# Redesigning a nanobody against an Enterococcus NUDIX protein

The target is a NUDIX domain-containing protein from Enterococcus cecorum.

Target sequence: MKISEHFGVYCVCIRNNKLLCVKKHGGPYNGRYDLPGGSRKNGESLLDTLYREMSEETSYQVSQIYDSALYDSFVKINEDEFNHHIFGLYKV

Starting nanobody, numbered sequentially rather than by an antibody scheme: DVQLQASGGGSVQAGGSLRLSCVASQNVDDFVLIGWYRQVPGSQRERVALIVRERLSYAGSVEGRFTISRDNAKNSIYLQMNNLKPEDSAVYYCRAWLTNDYWGQGTQVTVSS

The predicted pose of the binder on its target:
Amino acid sequence: MKISEHFGVYCVCIRNNKLLCVKKHGGPYNGRYDLPGGSRKNGESLLDTLYREMSEETSYQVSQIYDSALYDSFVKINEDEFNHHIFGLYKV
Amino acid sequence: DVQLQASGGGSVQAGGSLRLSCVASQNVDDFVLIGWYRQVPGSQRERVALIVRERLSYAGSVEGRFTISRDNAKNSIYLQMNNLKPEDSAVYYCRAWLTNDYWGQGTQVTVSS
């Protein structure tokens, strides 16, 4: 059995009752509109990841974080292979 | 205001299947988080299966047995529950979250051995 791991950090930004989304390029979500965010890089804290991804994907800067939550799931790739997808949401 | 109506619960024997439905009063794609929780009397509600935008999250105890899905045209989310076990017996609540947190009234699932 082979398990790969992925840790993503994503931003929940709601303004005027609308959720900020960006069009994703590359990866499993290519071409879809999704939350700003992405994979944590080696050496980054979760907040480092959040700030970097927001700067790369939007014109907005994170000024305040109101809440956060963590989730995970094991996604079967094939009979012998799973992806352990871990993701955090930061409400800004 | 958002209203959620959960249905599809019932009694089944262990190894059986059920499909839960939750109909929202607006498009389910409007929410950051939609999905299912369950509660046994005397315990806190626990996550079962969530759709967080384009990501899925399942409790380890249901991984591989339960499947969450949605139908935006019908403002609905579903929980297909296969290979049910007595420990899956609970009241199942659907949840939707954007600015506020909305919950359905629950639907009872009872699995007998």
């Amino acid at each position: 059995m082979k398990i790969s791991e992925h840790f993503g950090v994503y931003c929940v930004c709601i303004r005027n009752n609308k959720l900020l989304c960006v069009k994703k390029h590359g990866g499993p979500y290519n071409g879809r509109y999704d939350l700003p965010g992405g994979s944590r890089k080696n050496g980054e804290s979760l907040l480092d990841t959040l700030y970097r991804e927001m700067s790369e994907e939007t014109s907005y800067q994170v000024s305040q974080i109101y809440d956060s939550a963590l989730y995970d799931s094991f996604v079967k790739i094939n009979e012998d292979e799973f992806n352990h997808h871990i993701f955090g949401l930061y409400k800004v | 205001d958002v209203q959620l109506q959960a249905s599809g619960g019932g009694s089944v024997q262990a190894g059986g299947s059920l499909r839960l439905s939750c109909v929202a009063s607006q498009n389910v794609d409007d929410f950051v988080l939609i999905g299912w929780y369950r509660q046994v009397p005397g315990s806190q509600r626990e996550r079962v299966a969530l759709i967080v935008r384009e990501r899925l999250s399942y409790a380890g105890s249901v991984e591989g047995r339960f499947t969450i899905s949605r139908d935006n045209a019908k403002n609905s989310i579903y929980l297909q529950m296969n290979n049910l076990k007595p420990e899956d017996s609970a009241v199942y609540y659907c949840r939707a979250w954007l600015t506020n947190d909305y919950w359905g009234q629950g639907t009872q699932v009872t699995v007998s051995s």

Every structure and binding outcome here is a computer prediction, not a measurement.

## Contacts across the CDR loops

Q: Would V32A/T99Q hurt the binder's grip? In CDR1, Val32 rests on the target's Val12 and Leu19, while Thr99 in CDR3 grazes its Ile14, Asn17 and Lys91.

A: No, predicted binding holds about steady, and the starting sequence remains the working design. The variant has no reliable pose to explain why.

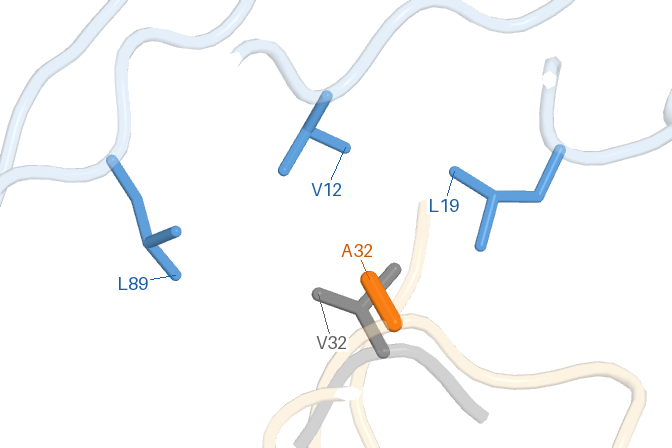
V32A beside the target's Val12, Leu19 and Leu89, with the old side chain gray, the new one orange and target residues blue. Here and below, any dashes link polar atoms that lie close in one sampled model; the text goes by what most predictions agree on, which may be fewer bonds.

Q: Is V52I/E54T/L98Y an improvement or a regression? In CDR2, Val52 touches the target's Phe87 and Leu89, and Glu54 lies against its Tyr29 and Asp34 while forming a salt bridge with its Arg32. The binder's Leu98 meets target Ile14.

A: A predicted improvement, and this becomes the working design. Ile52 additionally reaches target Tyr71. Thr54 gives up the salt bridge but hydrogen-bonds to target Asp34, probably a better fit than one acid beside another. Tyr98 extends to the target's Asn17 and Leu19, hydrogen-bonding to their backbones, while binder Ser57 loses touch with target Phe87. Any of the three changes could drive the gain.

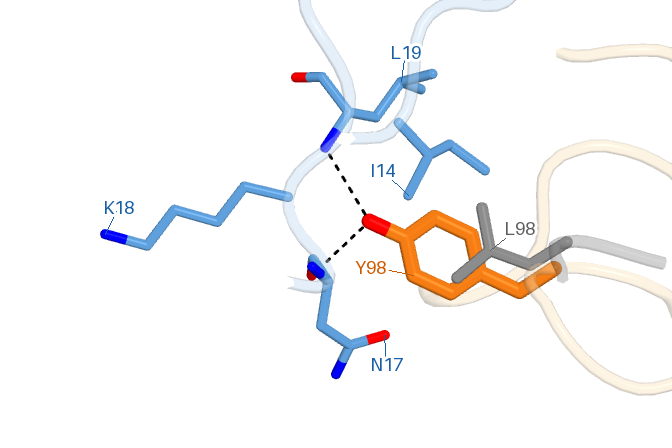
L98Y with the target's Ile14, Asn17, Lys18 and Leu19.

## CDR2 and the strands it faces

Q: What does R53E/Y58R do to complex formation? The binder's Arg53 leans on the target's Leu19 and Leu35, and Tyr58 only brushes its Asp72 and Ser73.

A: Complex formation is predicted to be disfavoured, and the pose is uncertain. Glutamate may be too short to replace arginine's long stem against the leucines, though Arg58 could also be responsible.

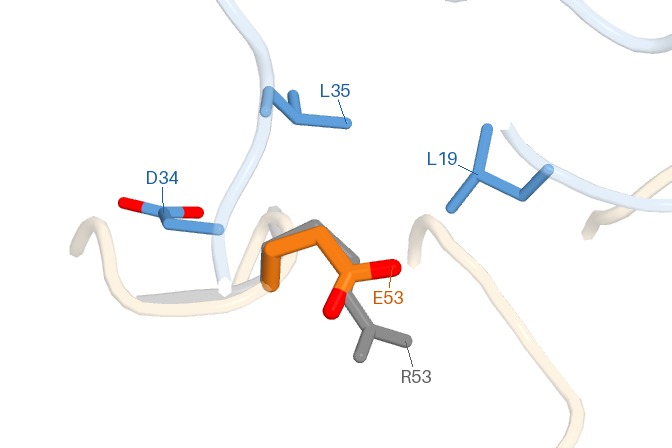
R53E near the target's Leu19, Asp34 and Leu35.

Q: How does I52V/S57W/T99V rate as a modification? Ile52 contacts the target's Tyr71, Phe87 and Leu89, Ser57 sits against its Tyr71 and hydrogen-bonds to its Asp72 backbone, and Thr99 touches its Ile14.

A: Very harmful, by prediction, with no dependable pose. The starting design already had Val52, so suspicion falls more on fitting a bulky tryptophan into serine's place.

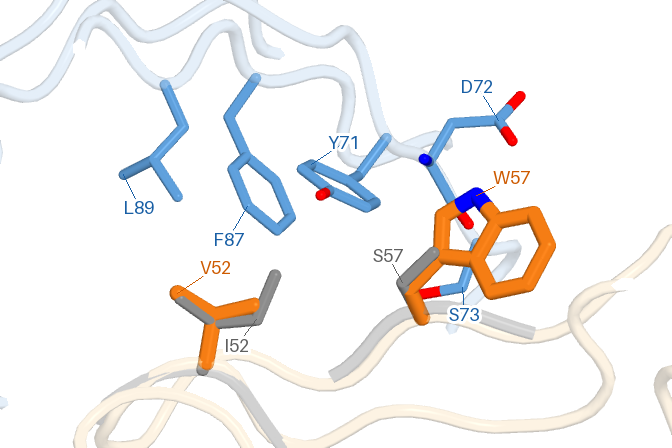
S57W and I52V laid onto the earlier design's pose, with the target's Tyr71, Asp72, Phe87 and Leu89.

Q: Should I52N/L56W/Y58S keep, gain or lose binding? Ile52 lies among the target's Tyr71, Phe87 and Leu89, Leu56 makes a backbone hydrogen bond to its Ser73, and Tyr58 skims its Asp72 and Ser73.

A: It is expected to lose a great deal. No trustworthy pose emerges, but a polar asparagine plausibly suits that hydrophobic patch poorly. The other changes may add to the loss.

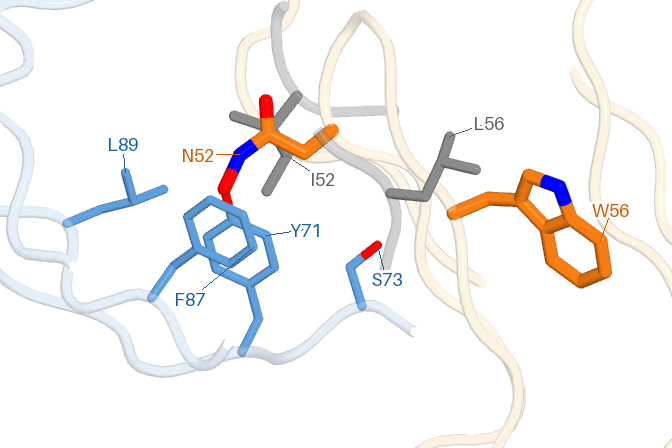
I52N and L56W with the target's Tyr71, Ser73, Phe87 and Leu89.

Q: How does L50F/T54M/L56M look for binding? Leu50 rests on the target's Tyr71, Thr54 touches its Tyr29 and hydrogen-bonds to its Asp34, and Leu56's backbone bonds to its Ser73.

A: Poor: predicted binding deteriorates, and the placement is unclear. Methionine has no hydroxyl to offer the target's Asp34, which is one possible cost among three changes.

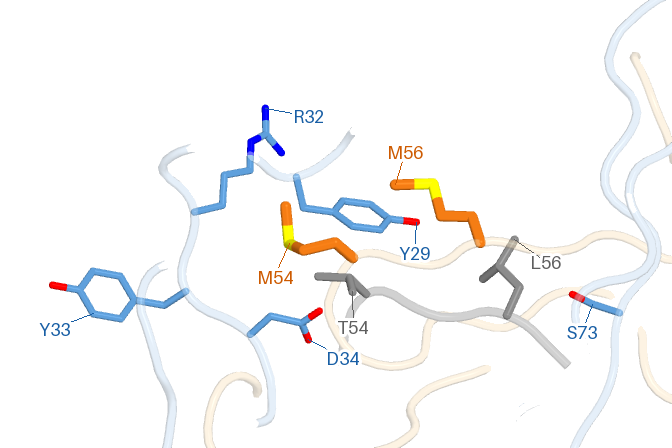
T54M and L56M with the target's Tyr29, Arg32, Asp34 and Ser73.

## Around the target's Tyr10, Val12 and Asp34

Q: Would V32I/R55H/Y98L weaken the binder's hold? Val32 touches the target's Val12 and Leu19. Arg55 lies on its Tyr10 and Phe87 and forms a salt bridge with its Asp34. Tyr98 covers its Ile14, Asn17 and Leu19, hydrogen-bonding to the backbones of the last two.

A: Yes, predicted binding weakens sharply, leaving no credible pose. Leucine cannot make tyrosine's side-chain hydrogen bonds, which may account for part of the drop.

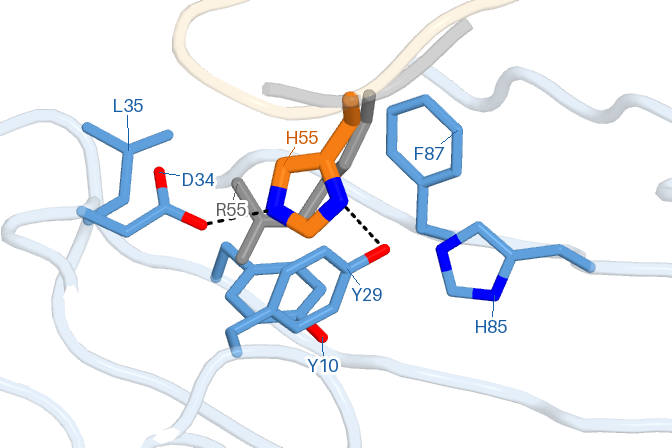
R55H with the target's Tyr10, Asp34, His85 and Phe87.

Q: Is W97F a step forward or back from the working design? In CDR3, Trp97 lies against the target's Val12 and Lys91.

A: A step back in predicted binding, and the pose is unresolved. The smaller ring perhaps gives up contact surface without offering the target's lysine a polar partner in return.

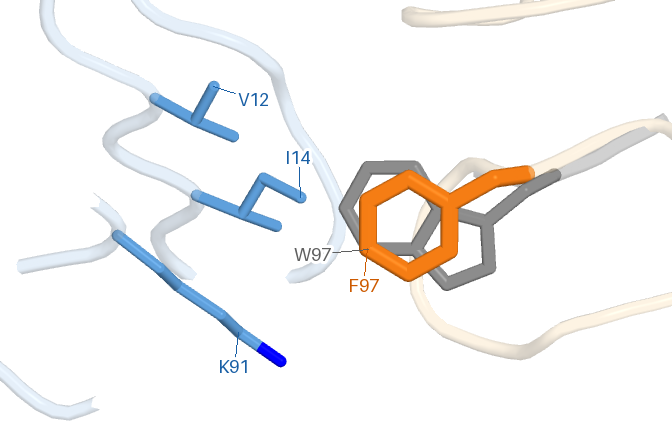
W97F beside the target's Val12, Ile14 and Lys91.

Q: What is the outlook for the complex with R55H/Y58L/Y98I? Arg55 contacts the target's Tyr10, Phe87 and Asp34, Tyr58 grazes its Asp72 and Ser73, and Tyr98 spans its Ile14, Asn17 and Leu19.

A: The complex is predicted to be less favoured, with no firm pose. This variant again introduces His55 and removes Tyr98, so their effects cannot be separated.

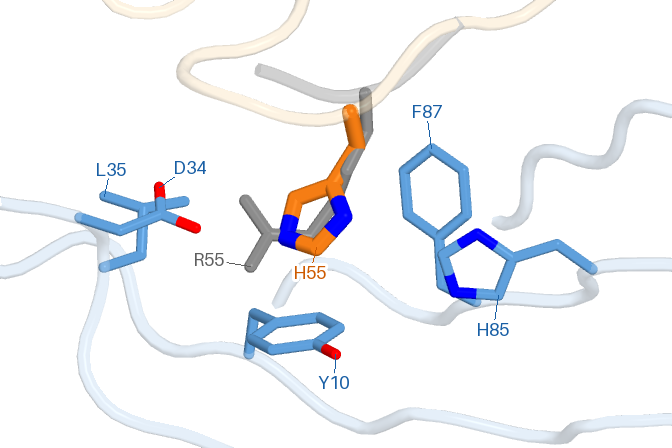
R55H near the target's Tyr10, Asp34, Leu35 and Phe87.

Q: How should R55Y/L56R be rated? Arg55 pairs with the target's Asp34 beside its Tyr10 and Phe87, and Leu56 holds its Ser73 through a backbone hydrogen bond.

A: Strongly harmful, the prediction says, and the binder finds no convincing position. A rigid ring at 55 may fit less easily than a flexible chain, though the new charge at 56 could matter too.

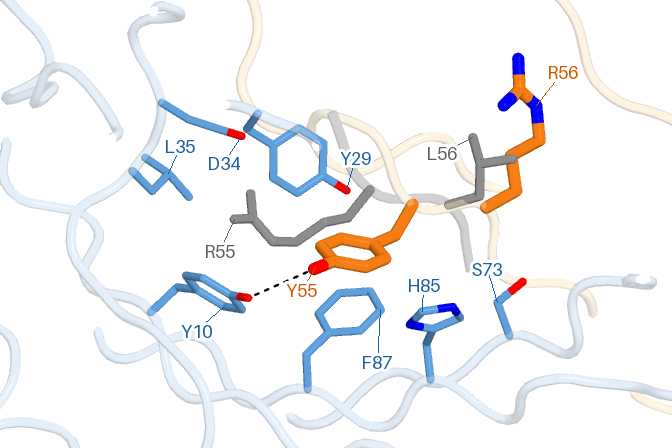
R55Y and L56R with the target's Tyr10, Asp34, Ser73 and Phe87.

## The middle of CDR2

Q: Is S57Q expected to keep, gain or lose binding? Ser57 nestles against the target's Tyr71 and hydrogen-bonds to its Asp72 backbone.

A: It is expected to lose heavily, through this change alone. There is no reliable pose, but the result, like that of the Trp57 variant, suggests that only a small side chain fits so close to the target's strand.

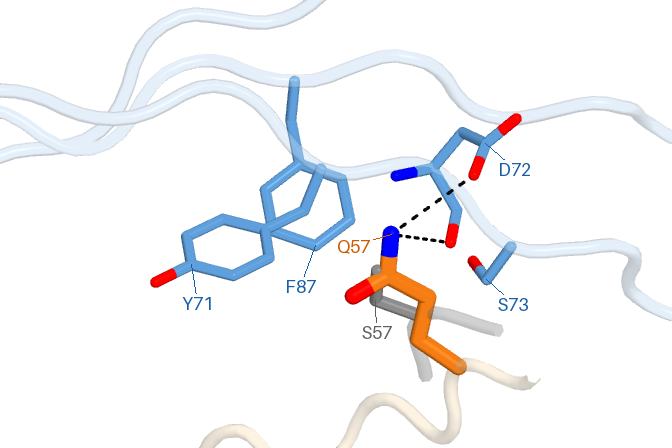
S57Q with the target's Tyr71, Asp72, Ser73 and Phe87.

Q: How does binding look with T54G/R55H/Y98L? Thr54 and Arg55 both engage the target's Asp34, the former also touching its Tyr29 and the latter its Tyr10 and Phe87. Tyr98 holds its Ile14, Asn17 and Leu19.

A: Very poor: modelled binding falls steeply and the pose is indeterminate. Glycine and leucine strip hydrogen-bonding side chains from two loops at once, a plausible cause.

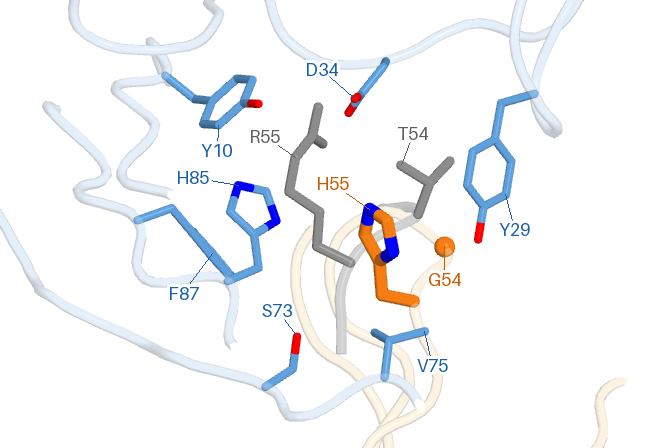
R55H and T54G with the target's Tyr10, Tyr29, Asp34 and Phe87.

Q: Would R55L/Y58N hurt the binder's grip? Arg55 has its salt bridge to the target's Asp34 and rests on its Tyr10 and Phe87, while Tyr58 makes only glancing contact with its Asp72 and Ser73.

A: No, predicted binding improves greatly, and this becomes the working design. Leu55 keeps both aromatic contacts without the salt bridge, and Asn58 forms a backbone-to-backbone hydrogen bond with target Asp72. In the framework, Arg47 gains a hydrogen bond to the target's Leu70 backbone, and Val62 meets its Met1 and Phe74, as Glu63 stops resting on that phenylalanine.

The site facing 55 may value hydrophobic fit over charge, or the smaller residue at 58 may let the binder settle differently. Neither change is tested alone.

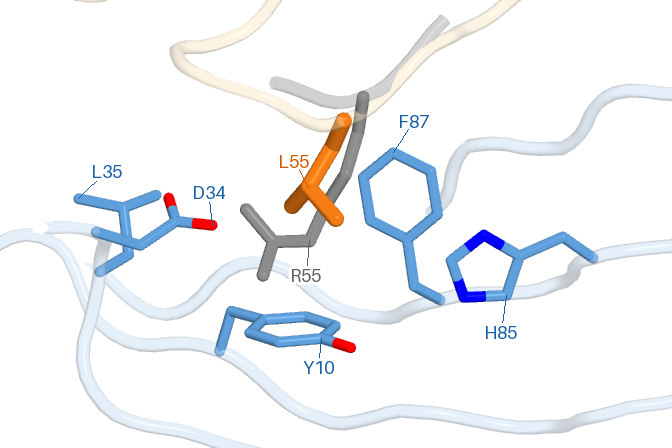
R55L with the target's Tyr10, Asp34, His85 and Phe87.

## CDR3 and its CDR2 neighbours

Q: Is W97E an improvement or a regression? In the working design, Trp97 touches the target's Val12.

A: An improvement in predicted binding, and it is carried forward. Glu97 forms a salt bridge with the target's Lys91, and binder Val32 regains contact with target Val12. Pairing with the lysine seems to be worth more than tryptophan's bulk, a trade that phenylalanine could not offer.

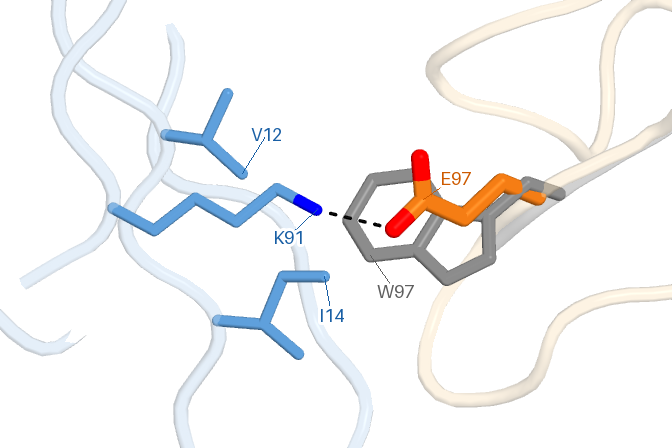
W97E with the target's Val12, Ile14 and Lys91.

Q: How does L50F/Y98F affect complex formation? Leu50 contacts the target's Tyr71, and Tyr98 lies along its Ile14, Asn17 and Leu19, with hydrogen bonds to the last two backbones.

A: Complex formation is predicted to be strongly disfavoured. Phe98 still touches the target's Ile14 and Asn17, but loses Leu19 and the hydrogen bonds, as expected without a hydroxyl. Phe50 spreads onto the target's Asp72 and Phe87.

Elsewhere, the binder's Leu33 and Leu55 pick up target Tyr71 and Tyr29, respectively, while Ile52, Thr54 and Leu56 lose packing against target Leu89, Asp34 and Ser73. The larger ring at 50 may be displacing CDR2, so the missing hydroxyl need not be the whole story.

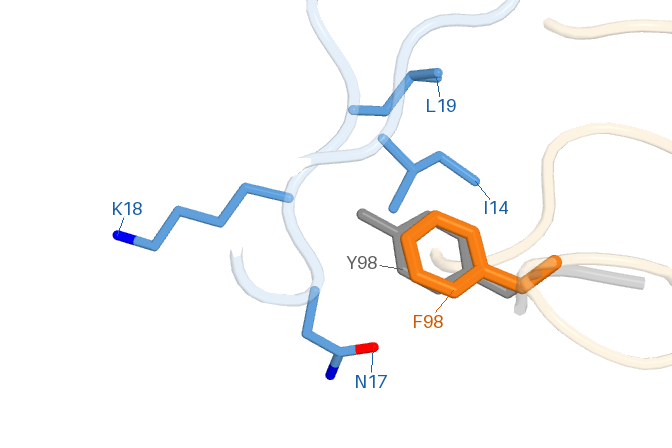
Y98F with the target's Ile14, Asn17, Lys18 and Leu19.

Q: Is T54I/E97D/Y98G beneficial, harmful or neutral? Thr54 hydrogen-bonds to the target's Asp34, Glu97 pairs with its Lys91, and Tyr98 grips its Ile14, Asn17 and Leu19.

A: Very harmful, as modelled, with no dependable pose. Each change plausibly costs something: isoleucine lacks the hydroxyl, aspartate has a shorter reach, and glycine has no side chain.

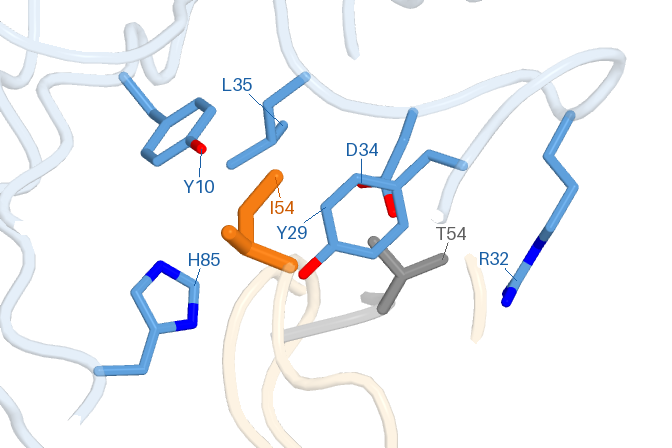
T54I near the target's Tyr29, Arg32 and Asp34.

Q: Will T54E/L55H/N58Y keep, gain or lose binding? Thr54 bonds to the target's Asp34, Leu55 rests on its Tyr10 and Phe87, and Asn58 shares a backbone hydrogen bond with its Asp72.

A: A large loss is predicted. Glu54 restores the salt bridge to target Arg32 and contact with target Tyr29. His55 keeps the aromatic contacts and hydrogen-bonds to target Asp34, and Tyr58 retains the backbone bond.

The binder's Leu56 trades packing for a backbone bond to target Ser73, and Glu63 engages target Phe74. Meanwhile Arg47 loses its bond to target Leu70, and Val62 leaves target Met1. These contacts do not readily explain so large a drop, though returning an acid beside the target's Asp34 may contribute.

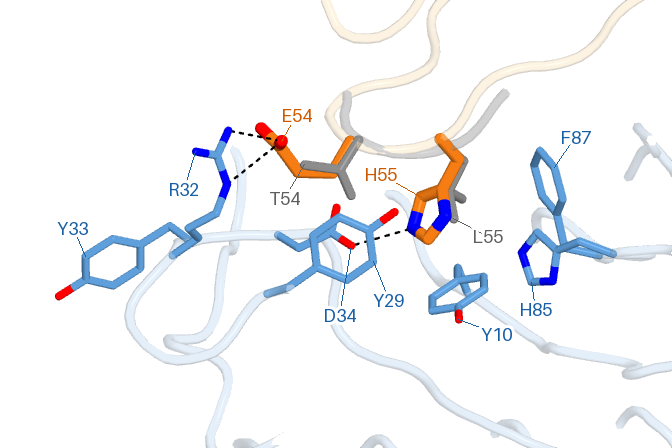
L55H and T54E with the target's Tyr10, Arg32, Asp34 and Phe87.

Q: How does V32W/L55Y/E97W look? Val32 touches the target's Val12 and Leu19, Leu55 its Tyr10 and Phe87, and Glu97 its Lys91.

A: Very poor: predicted binding deteriorates sharply, and no clear pose remains. Trp97 undoes a favourable change, and the large rings at 32 and 55 may crowd the interface.

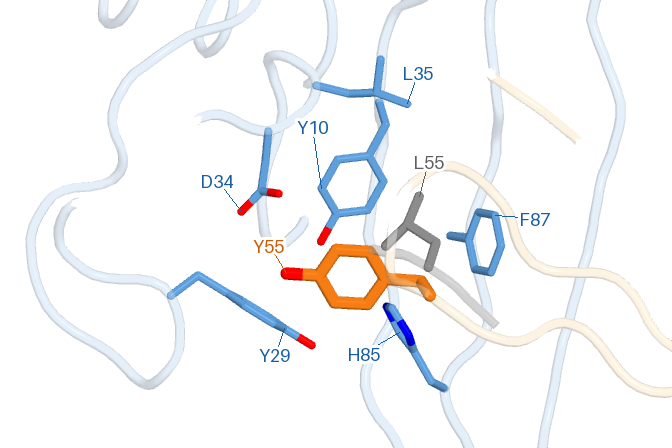
L55Y laid onto the earlier design's pose, with the target's Tyr10, Asp34 and Phe87.

## What this target wants from a binder

The best design carries V52I/E54T/R55L/Y58N/W97E/L98Y. It is predicted to bind far better than the start, with a confidently modelled interface.

Final sequence: DVQLQASGGGSVQAGGSLRLSCVASQNVDDFVLIGWYRQVPGSQRERVALIIRTLLSNAGSVEGRFTISRDNAKNSIYLQMNNLKPEDSAVYYCRAEYTNDYWGQGTQVTVSS

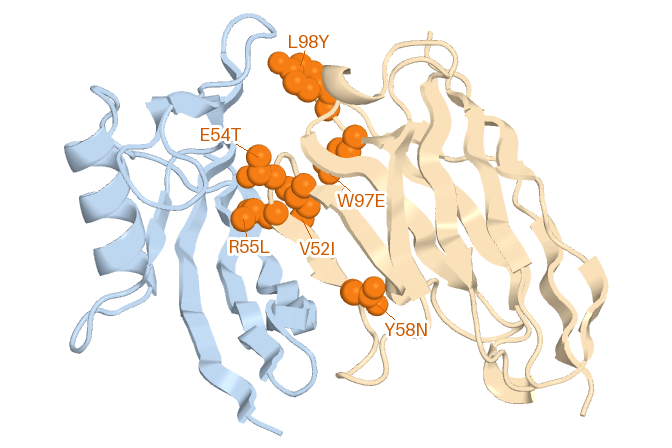
The final complex, with the target pale blue, the binder pale orange and side chains that differ from the start as orange spheres.

The predictions favor a CDR2 with moderately sized aliphatic side chains facing the target's aromatics: Leu50 on Tyr71, Ile52 on Tyr71, Phe87 and Leu89, and Leu55 on Tyr10 and Phe87. The binder's Val32 and Arg53 add contacts around target Leu19, and its framework contributes through Arg47 and Val62.

They also favor well-placed polar groups: binder Thr54 for target Asp34, Ser57 and Asn58 along the target's Asp72 backbone, Glu97 for target Lys91, and Tyr98 for the backbone of target Asn17 and Leu19.

Single changes give the firmest guidance: keep 57 small, and prefer glutamate to an aromatic at 97. Combined changes argue more tentatively against rings at 50 and 55, a polar residue at 52, and losing the hydroxyl at 54 or the tyrosine at 98. An extra salt bridge is no guarantee, since the best design does without those that the starting Glu54 and Arg55 made.